Changing a minibinder against Streptomyces SchA/CurD

Target, SchA/CurD: MTDASPKFAAVTWNVKPGTEEEVAEILRAGGRPDSFEITRPDGSPAGRLLATAIFMRGNQIVRVVQYEGEPEALMRHMATQPAVQKVEALLDPYLEKPRPTESPEGFRQFFLDSTMRCLQVRYADRPL

Starting binder: SSAEERLESMIEFLDEMEEETKKLGKEGKLSKKETKKLLKSARALKAFFQQLKDEGDSDEDEVAQFIIIQFFFYGPKFYYVILVLNQ

Folding the sequences together gives this model.
């Protein structure tokens, strides 16, 4: 197994039924990250954000990211992007379920509901 | 193991978030209500990662997914506290 290959992550969540077009407008209008280069707090390189895409089916949203580097570095990079912060604030009233805040069991259930298994990856420039 | 190292790193990060949240609450930059809510969230999330570490069943990719998921839903709030309100 090689950790050098680009990685994919996908998450899913729902918005309140009946708000789908309002949410879609917010997501379409969302700005690009300022940088697709992932940096540590001291500015040194830590990876790359290769692609991000957001899909909607009914009131269900799926976000996919493709990145290189460690998930912790990706986390820090995305959190500091003004476009991400703005969209998150605009979407908060539309979330179907409130974010869990109170118990480890609540977080476990939320993660089980939100995770999407990556079943297969293929790259155009590799035979497999 | 890499999974254990990632879990330990997340627990350390959440310890830091607790300390920064307490500091901002004490300095008046967060309300008492906001402070209590953020502390409760950080502690519950830390307890969850500690449970995963104690169980020992997680692999590196599963832990990475959990780190990314918690980040999409809580990262901007935690980093907003550190990066914006400490300015």
């Amino acid at each position: 197994m090689t950790d050098a290959s680009p990685k994919f992550a996908a998450v899913t969540w729902n918005v309140k039924p009946g708000t789908e077009e309002e949410v879609a407008e917010i997501l379409r209008a969302g700005g690009r990250p300022d940088s697709f280069e992932i940096t540590r707090p001291d500015g040194s390189p830590a990876g790359r954000l290769l692609a991000t895409a957001i899909f909607m089916r009914g009131n269900q949203i799926v976000r996919v990211v493709q990145y290189e580097g460690e998930p912790e570095a990706l986390m820090r990079h995305m959190a500091t992007q003004p476009a991400v912060q703005k969209v998150e604030a605009l979407l908060d009233p539309y979330l179907e379920k409130p974010r869990p805040t109170e118990s480890p069991e609540g977080f476990r259930q939320f993660f089980l509901d939100s995770t999407m298994r990556c079943l297969q990856v293929r790259y155009a420039d590799r035979p497999l | 193991s890499s999974a254990e190292e990632r879990l330990e790193s997340m627990i350390e990060f959440l310890d830091e978030m607790e300390e920064e949240t307490k500091k901002l609450g004490k300095e008046g930059k967060l309300s008492k209500k906001e402070t209590k809510k953020l502390l409760k969230s950080a502690r519950a999330l830390k307890a969850f990662f500690q449970q995963l570490k104690d169980e020992g069943d997680s692999d590196e990719d599963e832990v990475a997914q959990f780190i990314i998921i918690q980040f999409f839903f809580y990262g901007p709030k935690f980093y907003y506290v550190i990066l914006v309100l400490n300015q």

All structures and binding effects here are a prediction model's estimates, not measurements.

1. Glycine replaces binder Ala44 (helix 2, against target Phe107), histidine replaces Phe66 (helix 3, against target Phe111), and arginine replaces Phe71 (helix 3, against target Met75, Met78 and Ala79). Does predicted binding improve on the parent sequence? Result: No, it declines sharply, and no reliable complex emerges. Stripping nonpolar contacts from two hydrophobic patches is the likely cause.

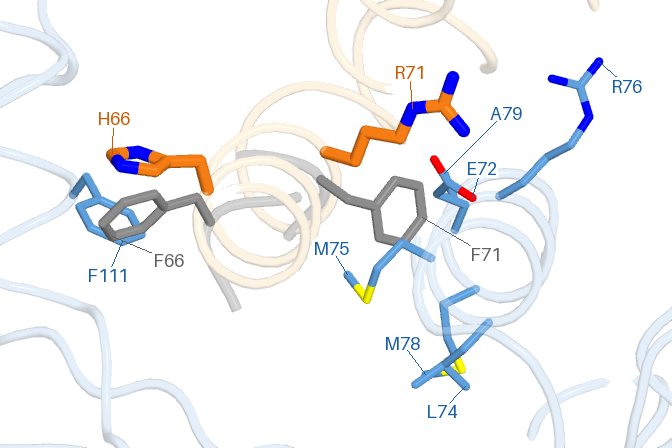
Arginine at 71 and histidine at 66 near target Met75, Met78 and Phe111, with old side chains gray, new ones orange and target residues blue. Dashes in these pictures mark polar contacts in a single prediction; the text goes by what most predictions agree on, which may be fewer bonds.

2. Binder Gln51 hydrogen-bonds to target Arg108, and Gln65 to target Thr115 and Met116. Would glutamate and asparagine in their respective places hurt the modelled grip? Result: No, they improve it greatly and are kept. Glu51 forms a salt bridge with Arg108, while the shorter Asn65 bonds to the target backbone at Ala10 and Met116. Either could explain the gain.

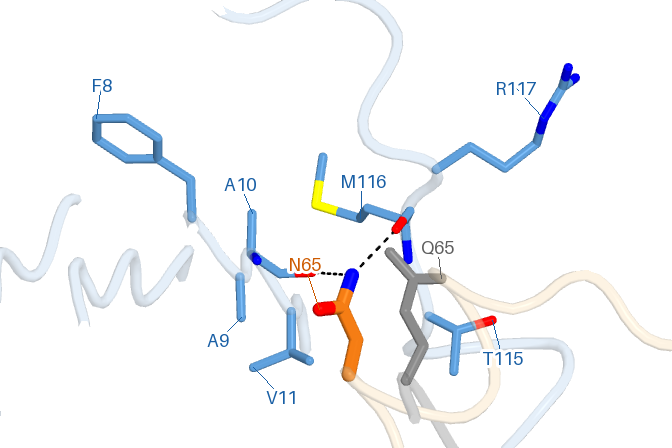
Asparagine at 65 beside target Ala9, Ala10 and Met116.

3. Helix 3 takes serine in place of Ala64 (against target Pro71), methionine in place of Lys77 (no lasting contact) and phenylalanine in place of Leu83 (against target Thr80). Would this mutant outcompete the parent sequence? Result: Yes, it is predicted to, and all three changes carry forward. These positions gain no partners, so the contacts leave the improvement unexplained.

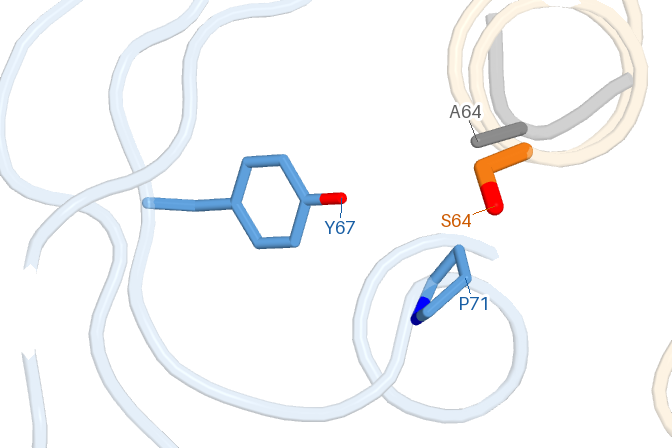
Serine at 64 near target Tyr67 and Pro71.

4. Binder Ala44 touches target Ser103 and Phe107, and Ile68 touches target Tyr67, Pro71 and Leu74. Does leucine at 44 with aspartate at 68 reduce predicted binding? Result: Yes, severely, leaving no dependable placement. Leucine may crowd a tight spot, and aspartate would bury a charge among nonpolar groups.

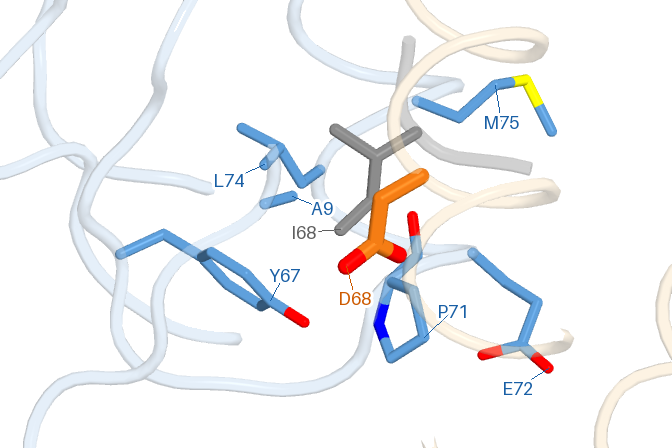
Aspartate at 68, overlaid on the parent's pose near target Tyr67, Pro71 and Leu74.

5. Threonine replaces binder Lys40 (salt-bridged to target Glu102), methionine replaces Phe48 (against target Pro104, Phe107, Arg108 and Phe111), and proline replaces Gly75 (grazing target Arg99). Is this mutant a stronger binder? Result: No, it is predicted to be weaker. Met48 keeps the same neighbors, but the salt bridges from binder positions 40 and 51 disappear, which may be the cost.

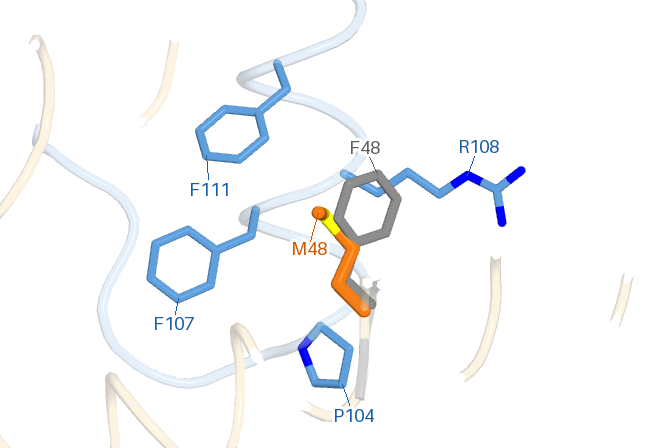
Methionine at 48 among target Pro104, Phe107, Arg108 and Phe111.

6. Tyrosine replaces binder Phe13 (helix 1, against target Met75 and Arg76), while phenylalanine replaces both Glu55 (salt-bridged to target Arg108) and Leu85 (grazing target Arg76). Is the binder better or worse? Result: Far worse, by prediction. Tyr13 keeps its neighbors, but Phe55 loses touch with the target, making the broken salt bridge a likely contributor.

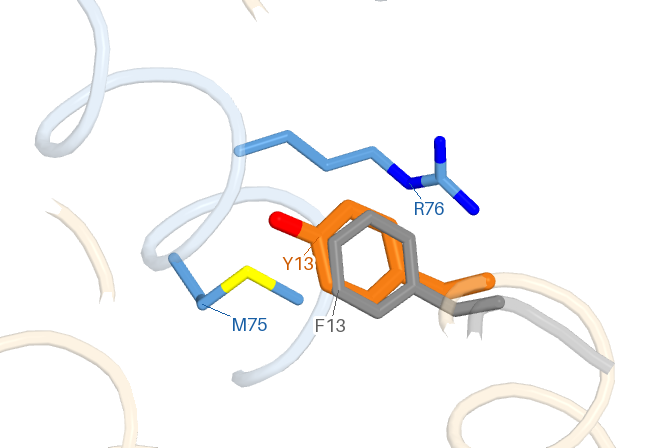
Tyrosine at 13 beside target Met75 and Arg76.

7. Binder Arg6 pairs with target Glu70 and Glu72, and Leu52 skims target Arg108. With glycine at 6 and valine at 52, does computed binding improve? Result: No, it falls steeply. Val52 remains peripheral, while Gly6 surrenders both salt bridges and may loosen helix 1.

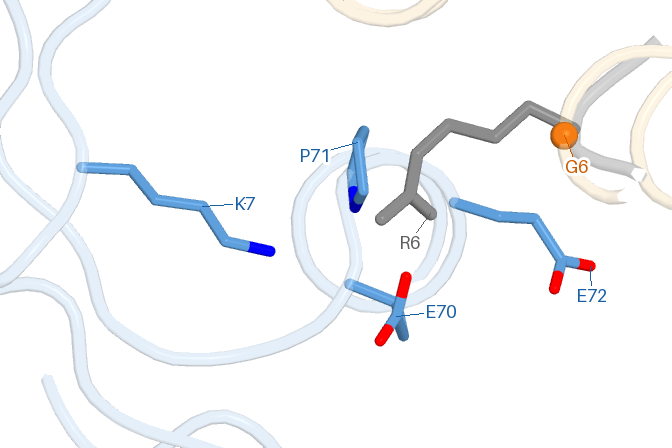
Glycine at 6 near target Lys7, Glu70 and Glu72.

8. Methionine replaces binder Phe48 (against target Phe107 and Phe111), glutamate replaces Asp61 (no lasting contact), and alanine replaces Ile69 (against target Val11). Would this hurt the modelled grip? Result: No, it improves, giving a new parent sequence. The binder shifts: Met48 keeps its partners, Glu61 hydrogen-bonds to the backbone of target Cys118, and Ala69 meets Phe111. Longer reach at 61 and less bulk at 69 may allow a better fit.

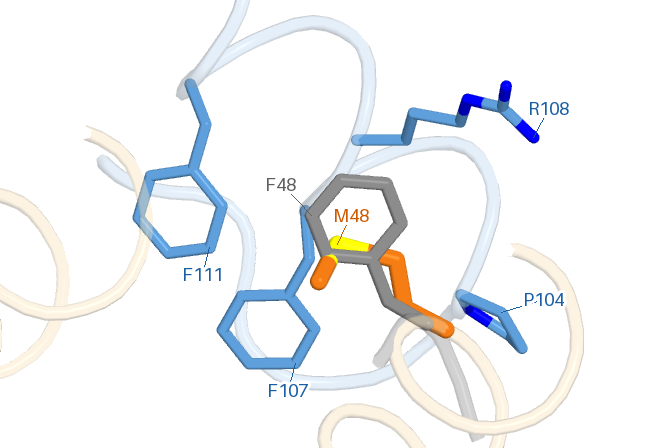
Methionine at 48 with target Pro104, Phe107, Arg108 and Phe111.

9. Lysine replaces binder Phe13 (against target Arg76), isoleucine replaces Gly75 (grazing target Gln85), and leucine replaces Tyr79 (against target Ala79, Thr80 and Gln85). Would this mutant outcompete the parent sequence? Result: No, it is predicted to lose badly. Ile75 reaches Ala79, but Leu79 retains only that partner, and Lys13 sits near Arg76, probably repelling it.

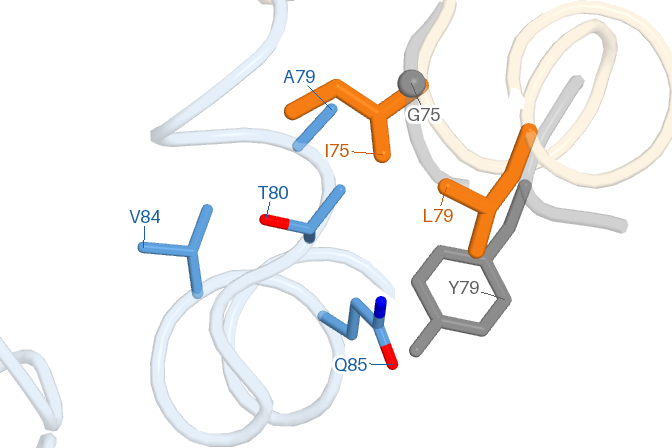
Leucine at 79 and isoleucine at 75 near target Ala79, Thr80 and Gln85.

10. Binder Met48 lies against target Phe107 and Phe111, and Gly75 skims target Gln85. Does restoring phenylalanine at 48, with leucine at 75, reduce predicted binding? Result: Yes, it does. Phe48 has the same neighbors. Leu75 meets target Ala79 and Gln85, but binder Pro76 loses Gln85, as in mutant 9, suggesting that bulk at 75 displaces its neighbor.

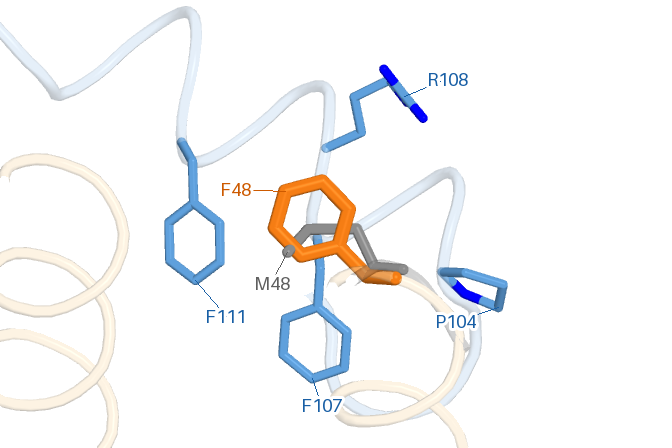
Phenylalanine at 48 among target Pro104, Phe107, Arg108 and Phe111.

11. Tyrosine replaces binder Ile67 (against target Glu72), and lysine replaces the terminal Gln87 (no lasting contact). Is this a stronger binder? Result: No, it is modelled as much weaker. Lys87 stays free. Tyr67 adds target Met75, but binder Ile68 loses it, so the ring may disturb the fit of helix 3.

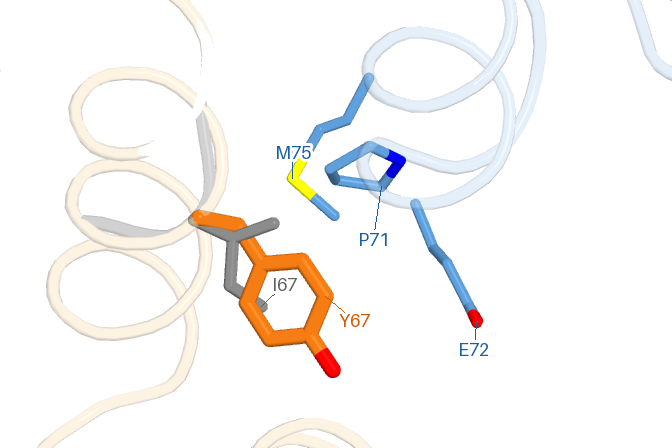
Tyrosine at 67 near target Pro71, Glu72 and Met75.

12. Threonine replaces binder Lys40 (paired with target Glu102), phenylalanine replaces Gln70 (against target Phe111), and alanine replaces both Ser41 (bonded to target Thr101's backbone) and Asn86 (against target Thr80). Better binder or worse? Result: Worse, in the prediction. Phe70 keeps Phe111 and Ala86 only grazes Thr80. Helix 2 loses a salt bridge and a hydrogen bond, plausibly weakening its hold on that target loop.

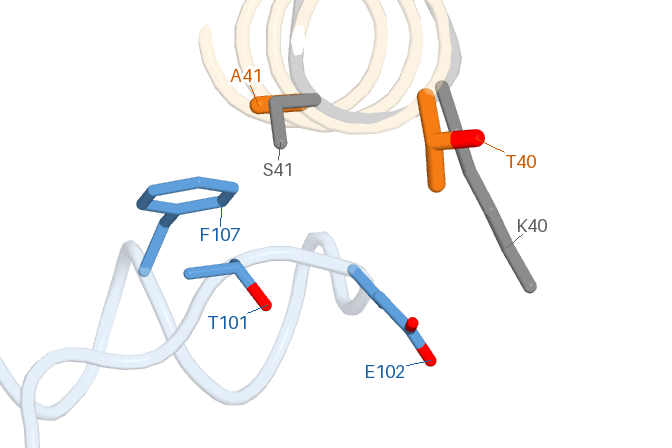
Threonine at 40 and alanine at 41 near target Thr101 and Glu102.

13. Helix 3 takes phenylalanine in place of Gln70 (against target Phe111), methionine in place of Phe71 (against target Met75, Arg76 and Ala79), proline in place of Gly75 (grazing target Gln85) and glycine in place of Pro76 (against target Gln85 and Glu88). Does predicted binding improve? Result: Yes, and all four are kept. Phe70 meets target Met75, Met71 nestles among target Leu74, Met75 and Met78, Pro75 touches Ala79, and Gly76's backbone bonds to Glu88. Phe70 and Pro75 each appeared in a losing mutant, so the combination probably matters.

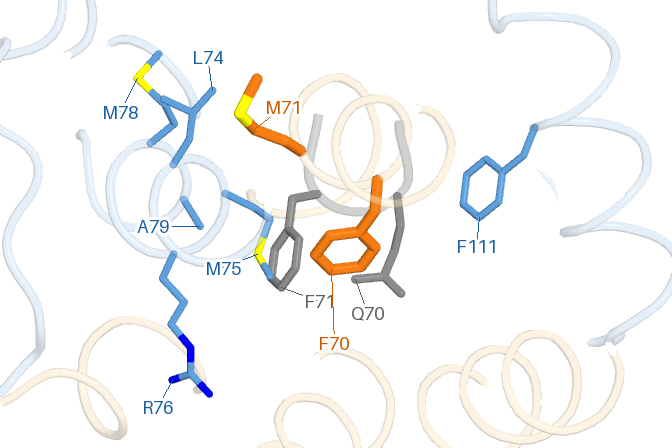
Methionine at 71 and phenylalanine at 70 near target Leu74, Met75 and Met78.

14. Isoleucine replaces binder Glu18 (no lasting contact), and alanine replaces Asn86 (against target Thr80). Would this hurt the grip? Result: No, predicted binding holds steady, and the parent sequence stays. Ile18 finds no partner and Ala86 only skims Thr80, suggesting that neither position contributes much.

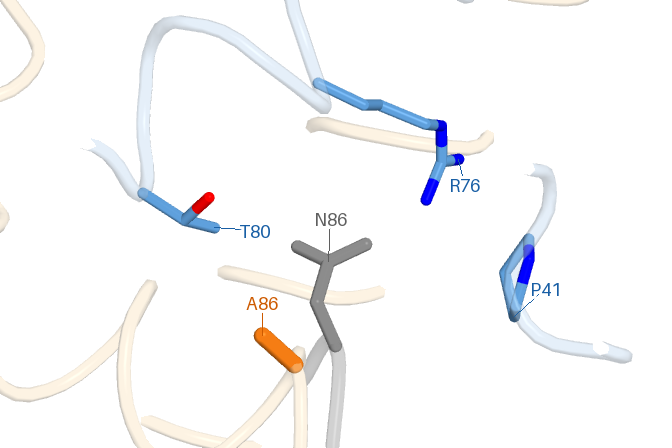
Alanine at 86 near target Arg76 and Thr80.

15. Lysine replaces binder Ser2 (no lasting contact), leucine replaces Phe13 (against target Met75 and Arg76), and phenylalanine replaces Ile82 (against target Ala79). Would this mutant outcompete the parent sequence? Result: Plausibly not; they are predicted to be evenly matched, and it is set aside. Leu13 keeps only Met75, while Phe82 adds it, perhaps compensating.

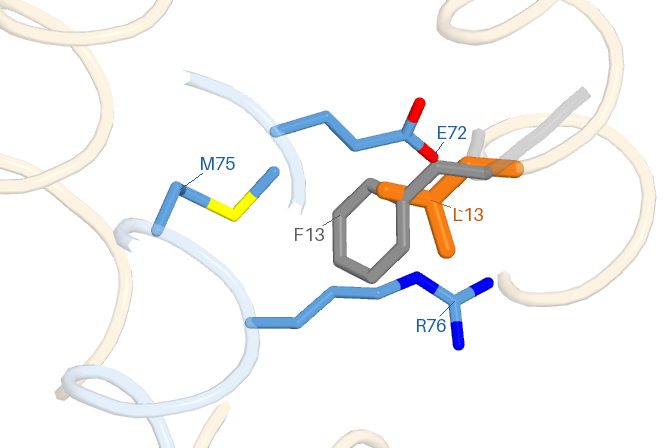
Leucine at 13 beside target Met75 and Arg76.

16. Binder Ile82 touches target Ala79, while Thr21 and Phe83 make no lasting contact. Do isoleucine at 21, phenylalanine at 82 and lysine at 83 reduce predicted binding? Result: No, it holds, and the parent sequence stays. Phe82 keeps Ala79 and the others remain free, so these positions seem tolerant.

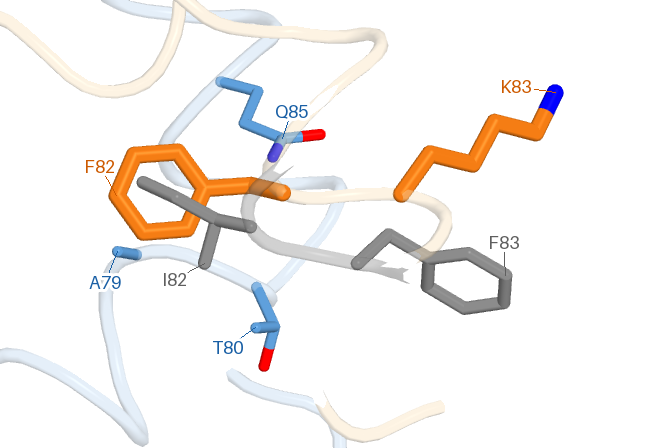
Phenylalanine at 82 and lysine at 83 near target Ala79, Thr80 and Gln85.

17. Histidine replaces binder Ala44 (against target Ser103, Pro104 and Phe107), tyrosine replaces Phe66 (against target Phe111 and Leu112), and threonine replaces Tyr79 (against target Gln85). Is this a stronger binder? Result: No, it is computed to be far weaker. His44 bonds to target Glu102's backbone and Tyr66 adds target Arg108, yet distant binder Arg6 trades target Glu70 for Glu72 and loses Pro71. The added bulk may tilt the binder.

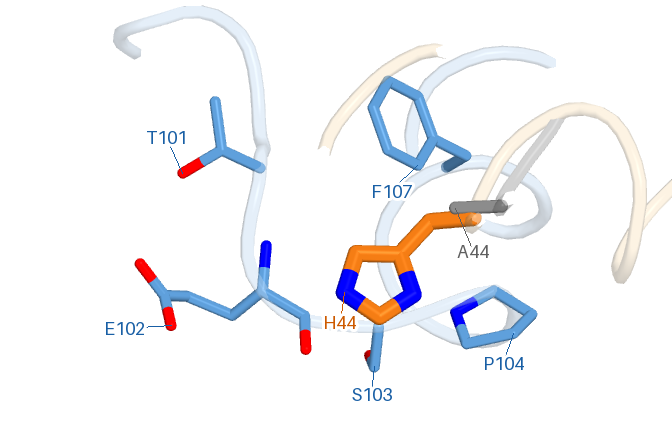
Histidine at 44 beside target Glu102, Pro104 and Phe107.

The best design is mutant 13, which incorporates the changes of mutants 2, 3 and 8 and is predicted to bind far better than the starting binder.

Final binder: SSAEERLESMIEFLDEMEEETKKLGKEGKLSKKETKKLLKSARALKAMFQELKDEGDSDEEEVSNFIIAFMFFYPGMFYYVIFVLNQ

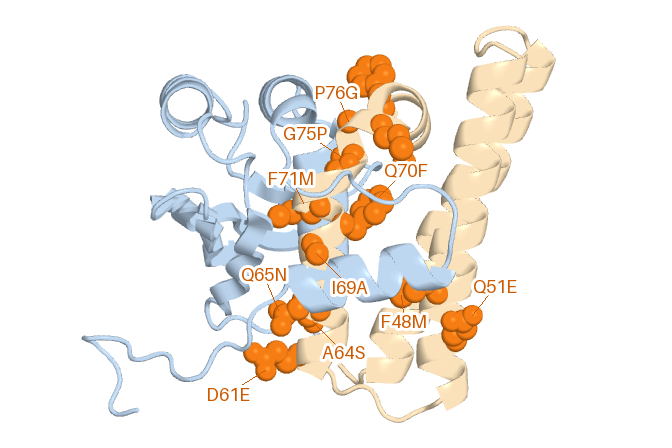
The final complex, with the target pale blue, the binder pale orange and side chains differing from the start as orange spheres.

The predictions favor nonpolar cover over two target patches. Binder Ala44, Leu45, Met48, Phe66, Ala69 and Tyr74 cover the area around target Phe107 and Phe111. Binder Phe13, Ile67, Ile68, Phe70 and Met71 cover the stretch from target Pro71 to Met78. Between them, binder Phe72 and Phe73 rest on the target's strands.

Around this core, the predictions favor complementary charges: binder Arg6 with target Glu70, Lys40 with target Glu102, and Glu55 with target Arg108. Binder Ser41, Glu61 and Asn65 supply hydrogen bonds to the target backbone, and Pro75 with Gly76 suits the surface near target Ala79 and Glu88.

They disfavor charge at binder positions 13, 68 and 71, large aliphatic side chains at 75, tyrosine at 67, and the tested replacements for Ala44, Phe66 and Tyr79. Every mutant combines changes, so each single-position preference remains an inference.